# A nanobody against a Rhodothermales DUF4258 protein

The target is a DUF4258 domain-containing protein from Rhodothermales, possibly represented here by a single domain. Its site combines helices, strands and loops, including a stretch near the N-terminus.

Target sequence: MTAARPTLTVDRVHYPKASGRYRMSKHAEQQMYARSLSGTEVRRGLRFGRVVFARGAAHFVLGRNEVDRYEAVRPGDNGLQLVVSALSDGTIVTLYRNREDLPRA

Starting nanobody (VHH): QVQLVESGGGLVQAGGSLRLSCVVSGSTLSTNNMGWYRQAPGKQRELVAAITLSGDTFYVDSVKGRFTISKDNAKKTVYLQMNSLKPEDTADYFCNLDSYYNPDLDVWGQGTQVTVSS

The two are predicted to dock like this:
Amino acid sequence: MTAARPTLTVDRVHYPKASGRYRMSKHAEQQMYARSLSGTEVRRGLRFGRVVFARGAAHFVLGRNEVDRYEAVRPGDNGLQLVVSALSDGTIVTLYRNREDLPRA
Amino acid sequence: QVQLVESGGGLVQAGGSLRLSCVVSGSTLSTNNMGWYRQAPGKQRELVAAITLSGDTFYVDSVKGRFTISKDNAKKTVYLQMNSLKPEDTADYFCNLDSYYNPDLDVWGQGTQVTVSS
Repeated sequence: MTAARPTLTVDRVHYPKASGRYRMSKHAEQQMYARSLSGTEVRRGLRFGRVVFARGAAHFVLGRNEVDRYEAVRPGDNGLQLVVSALSDGTIVTLYRNREDLPRA
Repeated sequence: QVQLVESGGGLVQAGGSLRLSCVVSGSTLSTNNMGWYRQAPGKQRELVAAITLSGDTFYVDSVKGRFTISKDNAKKTVYLQMNSLKPEDTADYFCNLDSYYNPDLDVWGQGTQVTVSS
């Protein structure tokens, strides 16, 4: 019996140093469901999100620029943030919905 | 090829119970999260309940205490026990398989209609 959580893939064209694989932490999974999100939104965040470093972590952010730039990014994705422990073989430790601003310095 | 087939919907009076079943073929339950979503006419599809590959569960607040999600890995079946049904529970109910290993798709069933009359 394995308790290992499956990995998620990320487009290496946009993040060439990343392995393209992330684990979903239990906390992040709970937050995903609490916000009526699914793996589809999380994958869009990993694939199309811009990376912002803040508070010792990487953030994949879908904002208005990403909605405007990518046809695949839906208007409702505006405000999605995925917090990951590392860009390569890391863990999604939490996520947010609803247009939260980036952490301030 | 992964397929999900829902059953168990129908017409029931308020306060009644139904059990929905979702049979999965072409995959296992042990490596996937499973969910029940619902969509009422003119509304967006919303999460009702989820059960993770490890067996943890999540429920939307409006069904907490009334609905129970469970699974049987050997039968490749996910259940939604719906008790104390209310007219606002009327919707098409869809089973979802979410594979973190397969980025190309969520897999959805065809749906089963639940109608709760007053």

Residues are numbered sequentially along each chain, not by an antibody scheme. All structures and changes in binding described here are computed, and none is measured. Each mutant is built from and compared with the reference, the best design up to that point.

## The CDR loops and the target's helices

What does T52S do in CDR2, where the threonine only grazes target E29 and Y33? It is predicted to impair binding severely, and no reliable complex emerges. Such faint contacts do not explain the loss, though the missing methyl group may help shape the loop.

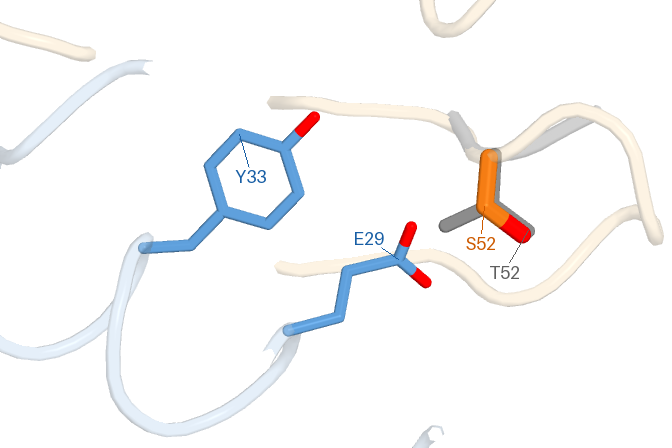
T52S near target E29 and Y33, with the mutant laid onto the reference pose; in close-ups, old side chains are gray, new ones orange and target residues blue. The close-ups each come from a single predicted structure, whose polar contacts are dashed; a bond that most other predictions lack is treated as absent in the text.

CDR3 residue D106 hydrogen-bonds to target T40, so how does D106Y fare? Predicted affinity falls steeply, and the nanobody's placement becomes uncertain. A long, neutral ring probably cannot reproduce the bond made by a short carboxylate.

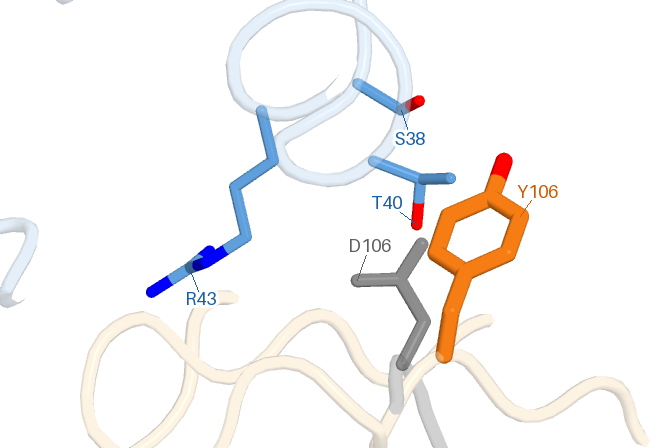
D106Y beside target S38, T40 and R43.

What follows from N33W+Y100I+Y101R? In CDR1, N33 hydrogen-bonds to target E29 and Y33. In CDR3, Y100 rests against target L8 and M24 and bonds to E29 and, through the backbone, R43, while Y101 touches P6. The combination is predicted to be highly damaging and yields no dependable pose. Crowding by tryptophan or the loss of either tyrosine ring could be responsible.

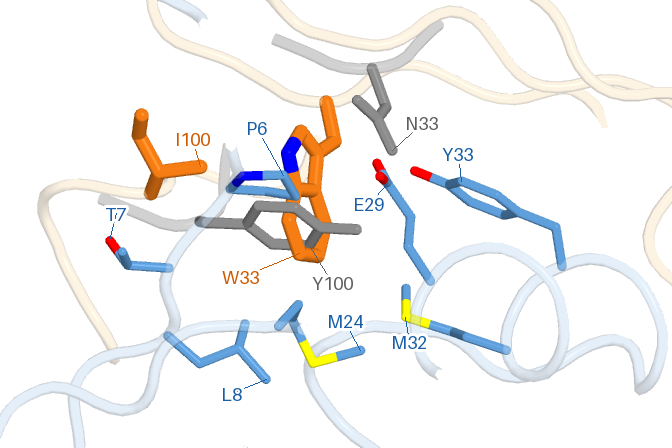
Y100I and N33W among target P6, T7, L8, M24, E29, M32 and Y33.

How does T31S+A50K+N102Q affect the interface? Binder T31 and N102 have no lasting target contacts, whereas A50 in CDR2 lies against target Y33. Predicted affinity decreases sharply, with no clear binding arrangement. A long, charged lysine may not fit where alanine meets the ring, although the other substitutions could contribute.

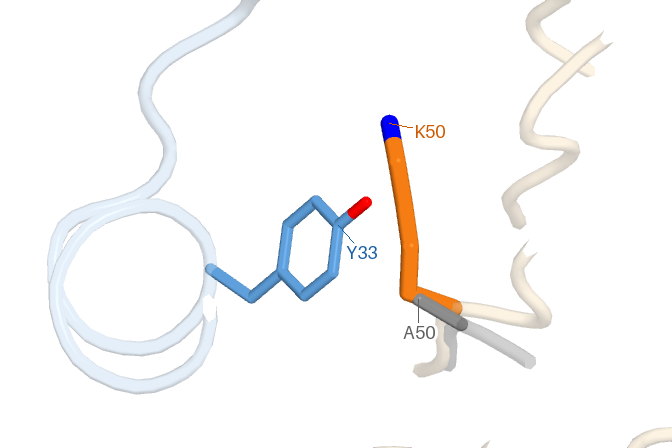
A50K next to target Y33.

CDR2 residue F58 leans on target Y33 and A34; what is the effect of F58L? It is predicted to diminish binding greatly, leaving the pose unresolved. Leucine is still hydrophobic, which suggests that this patch favors the broad, flat face of an aromatic ring.

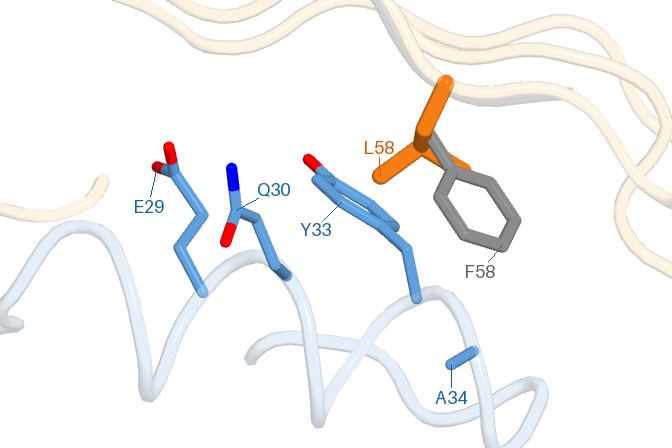
F58L, overlaid on the reference pose, with target E29, Q30, Y33 and A34.

## CDR3 and its surroundings

What happens when D106N puts an amide in place of the carboxylate that bonds to target T40? Predicted affinity falls a long way, and no convincing complex forms in the model. Asparagine is nearly the same size, so this result and D106Y together point to a need for the negative charge, perhaps because target R43 is nearby.

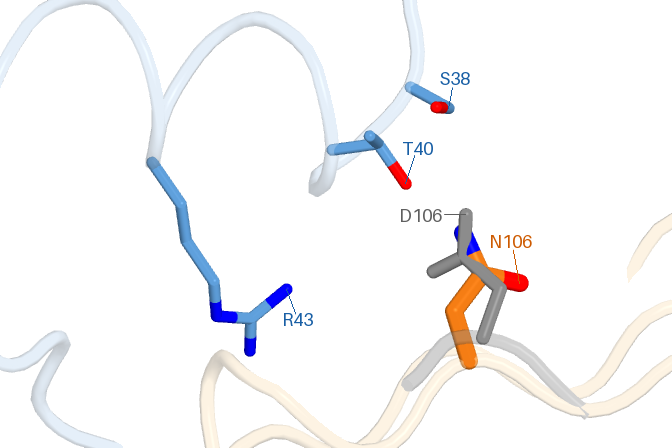
D106N, superposed on the reference pose, near target S38, T40 and R43.

Where does T52R+D98Q+Y100Q lead? Binder T52 brushes target E29 and Y33, D98 in CDR3 bonds to the G39 backbone, and Y100 contacts L8, M24, E29 and R43. The mutant is predicted to impair binding heavily and cannot be placed with confidence. Added bulk, a lost acid and a lost ring are all plausible causes.

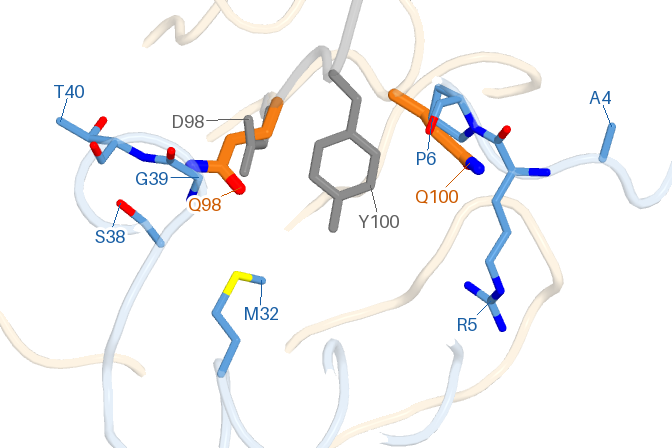
Y100Q and D98Q, laid onto the reference pose, with target A4, R5, P6, M32, S38, G39 and T40.

Binder Y100 lies against target L8 and M24 and hydrogen-bonds to E29 and R43, so what does removing its hydroxyl with Y100F do? It is predicted to improve binding, and this mutant becomes the reference. F100 gives up those hydrogen bonds but nestles among target L8, R23, M24, G39, V42, R43 and I92. A wholly nonpolar ring probably settles more easily into this largely hydrophobic pocket.

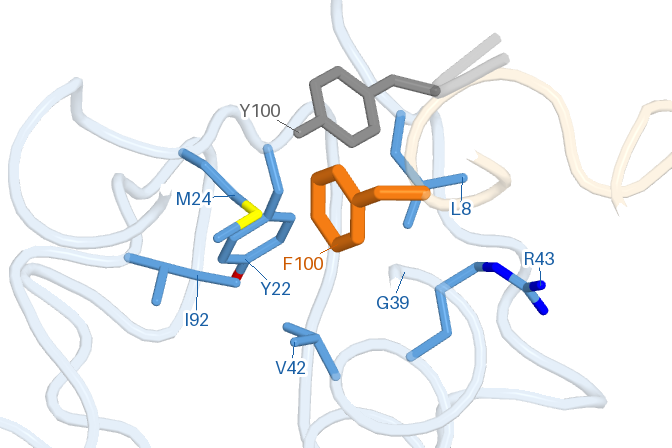
Y100F with target L8, Y22, M24, G39, V42, R43 and I92.

What comes of N33Y+D98N+D106S? In this reference, binder N33 bonds to target E29 and Y33, D98 only skims M32, Y33 and G39, and D106 bonds to T40. Predicted affinity decreases drastically, and the binding geometry is left in doubt. Losing the acid at 106 fits the earlier results, but the blame cannot be assigned to it alone.

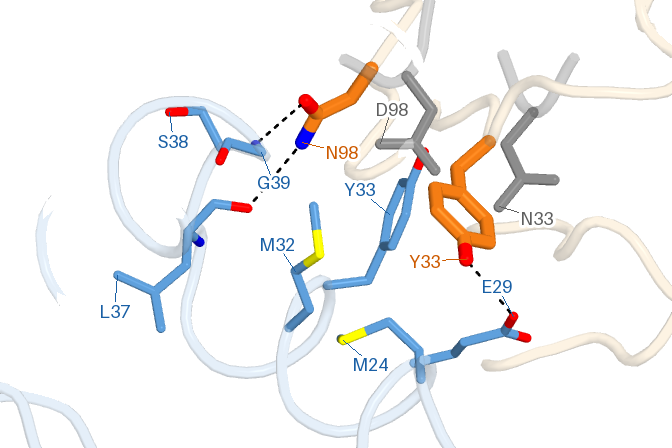
D98N and N33Y amid target M24, E29, M32, Y33, L37, S38 and G39.

How does N33D+Y101F+L105D compare? Binder N33 bonds to target E29 and Y33, while Y101 now touches P6, T7, L8 and R23 and bonds to the M24 backbone. L105 in CDR3 makes no persistent contact. The set is predicted to be very damaging, with no trustworthy pose. The aspartate at 33 may repel target E29, and phenylalanine has no hydroxyl to offer M24, but these effects are not separated.

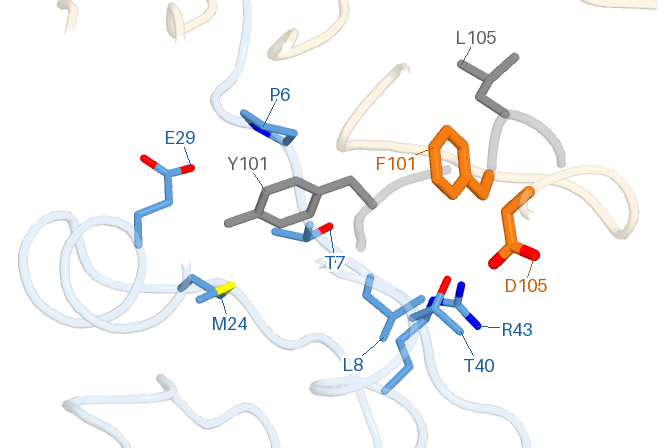
Y101F and L105D, overlaid on the reference pose, with target P6, T7, L8, M24, E29, T40 and R43.

## CDR1 and the base of CDR3

What does N33S do to a residue that hydrogen-bonds to both target E29 and Y33? It is predicted to diminish binding substantially. Serine keeps the bond to E29 but merely rests against target Y33, which binder T52 now also presses on. Asparagine's longer amide seems better able to bridge the two target side chains.

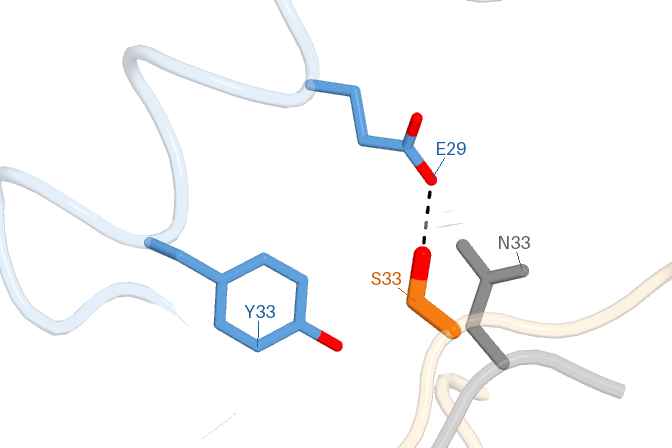
N33S beside target E29 and Y33.

Binder D98 makes only light contact with target M32, Y33 and G39; how does D98N fare alone? Predicted affinity falls. N98 bonds to the G39 backbone, and F100 gains contact with target Y22 and a backbone bond to R43. However, binder N33 loses its bond to E29, framework L47 leaves target S36, and F100 leaves G39. Removing the charge apparently shifts neighboring contacts at a net cost.

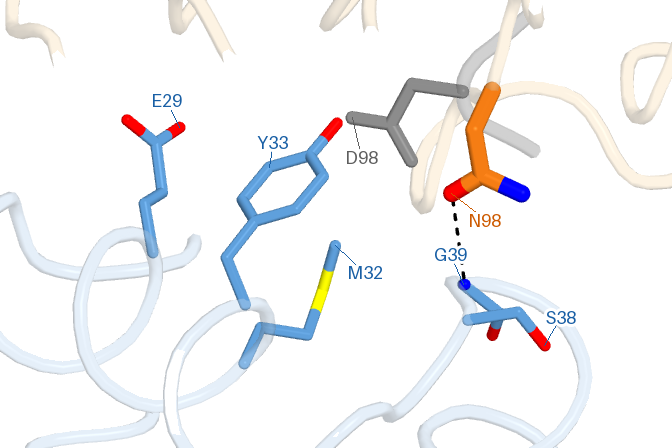
D98N with target E29, M32, Y33, S38 and G39.

## The CDR3 tip and the CDR2 face

What is the result of F100E, at the ring surrounded by target L8, R23, M24, G39, V42, R43 and I92? Predicted affinity decreases steeply, and the model finds no settled complex. Despite the nearby arginines, the pocket probably makes burying a carboxylate costly, in keeping with its preference for phenylalanine over tyrosine.

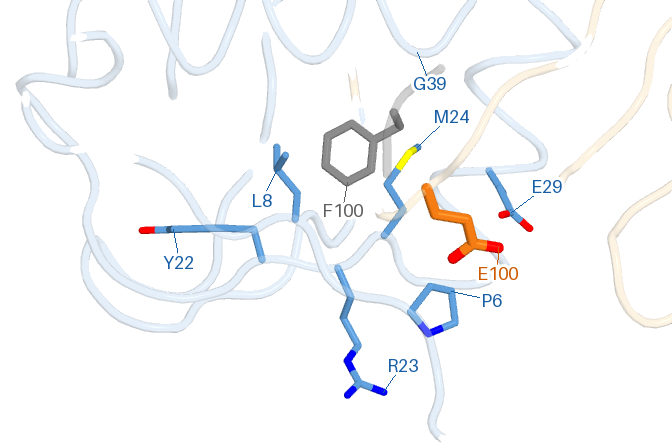
F100E, superposed on the reference pose, among target P6, L8, Y22, R23, M24, E29 and G39.

What about F58L+D98S+P103G? Binder F58 contacts target Y33 and A34, D98 grazes M32, Y33 and G39, and P103 in CDR3 sits against L8 and R43. The trio is predicted to impair binding severely and has no well-defined pose. F58L alone carried a large predicted penalty in the starting design, and glycine may also loosen CDR3, though its share is unknown.

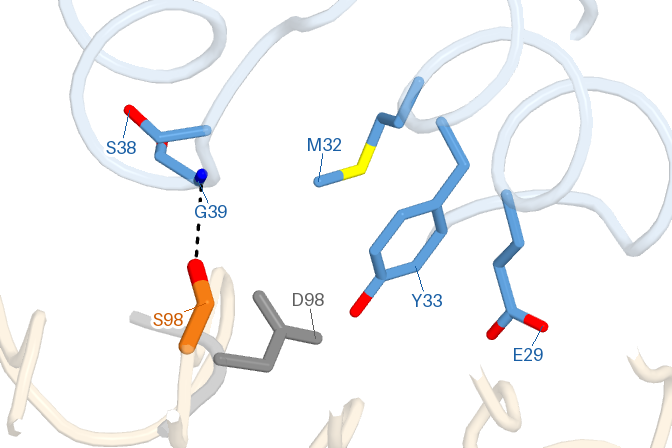
D98S near target E29, M32, Y33, S38 and G39.

How does S54D+F58Y+Y101N turn out? S54 in CDR2 has no stable target contact, F58 meets target Y33 and A34, and Y101 touches P6, T7, L8 and R23 while bonding to the M24 backbone. The combination is predicted to boost binding and becomes the reference.

The pose shifts. D54 forms salt bridges with target R5 and K26, Y58 bonds to E29 while lying against Q30 and Y33, and N101 pairs backbone to backbone with T7. F100 leaves target V42, R43 and I92 but gains P6 and a backbone pairing with L8, and framework Y37 meets target L37. Charge complementarity and strand-like pairing could both help, so no single substitution can claim the gain.

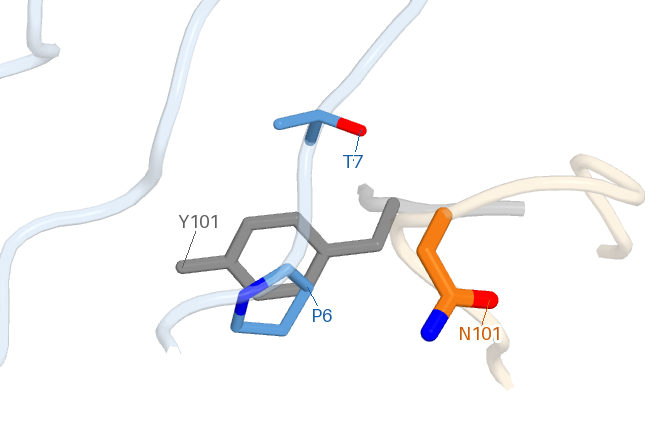
Y101N beside target P6 and T7, with the previous binder laid onto the new pose.

What does D54W+S99Y+D106Q do? Binder D54 pairs with target R5 and K26, S99 in CDR3 makes a backbone bond with R43, and D106 touches and bonds to T40. Predicted affinity falls sharply, and no credible pose remains. Removing acids from beside basic residues while adding bulky rings offers several possible causes.

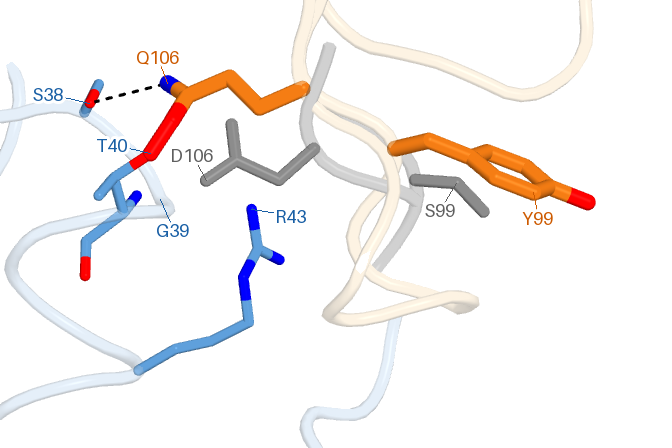
D106Q and S99Y with target S38, G39, T40 and R43.

Binder Y58 bonds to target E29 and lies against Q30 and Y33, so what is the effect of Y58I? It is predicted to diminish binding. Isoleucine retains only the contact with Y33. As with F58L, an aliphatic side chain seems to cover this helix less well than a ring, and here the hydroxyl is lost too.

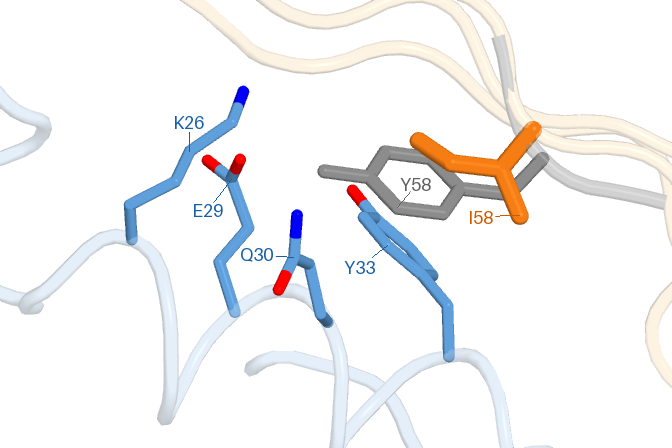
Y58I near target K26, E29, Q30 and Y33.

## The whole interface

The best design carries S54D+F58Y+Y100F+Y101N. Its predicted affinity rises far above that of the starting nanobody, although the modelled interface is only moderately certain.

Final sequence: QVQLVESGGGLVQAGGSLRLSCVVSGSTLSTNNMGWYRQAPGKQRELVAAITLDGDTYYVDSVKGRFTISKDNAKKTVYLQMNSLKPEDTADYFCNLDSFNNPDLDVWGQGTQVTVSS

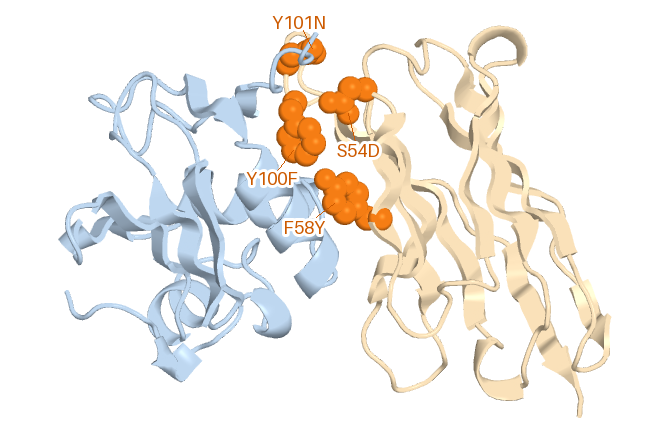
The final complex, with the target pale blue, the binder pale orange and side chains that differ from the start as orange spheres.

The predictions favor a nonpolar aromatic ring at binder position 100, near target L8, M24 and M32, with the backbone of positions 100 and 101 pairing along target T7 and L8. Around target E29 and Y33, they favor asparagine at 33, threonine at 52 and an aromatic residue at 58. Binder A50 and framework L47 also lie against that target tyrosine.

Acids suit the basic patches. In the final model, binder D54 meets target R5 and K26, D56 meets K26, D98 pairs with R43, and D106 bonds to T40. The evidence is most direct for D98 and D106, since D54 and N101 arrive only in combination and D56 is never varied. The framework completes the interface, with Y37 at target L37, R45 at E41 and W108 at S38 and T40.

The predictions argue against a charge at 100, an aliphatic side chain at 58, serine at 33 or 52, and neutralizing the aspartates at 98 or 106.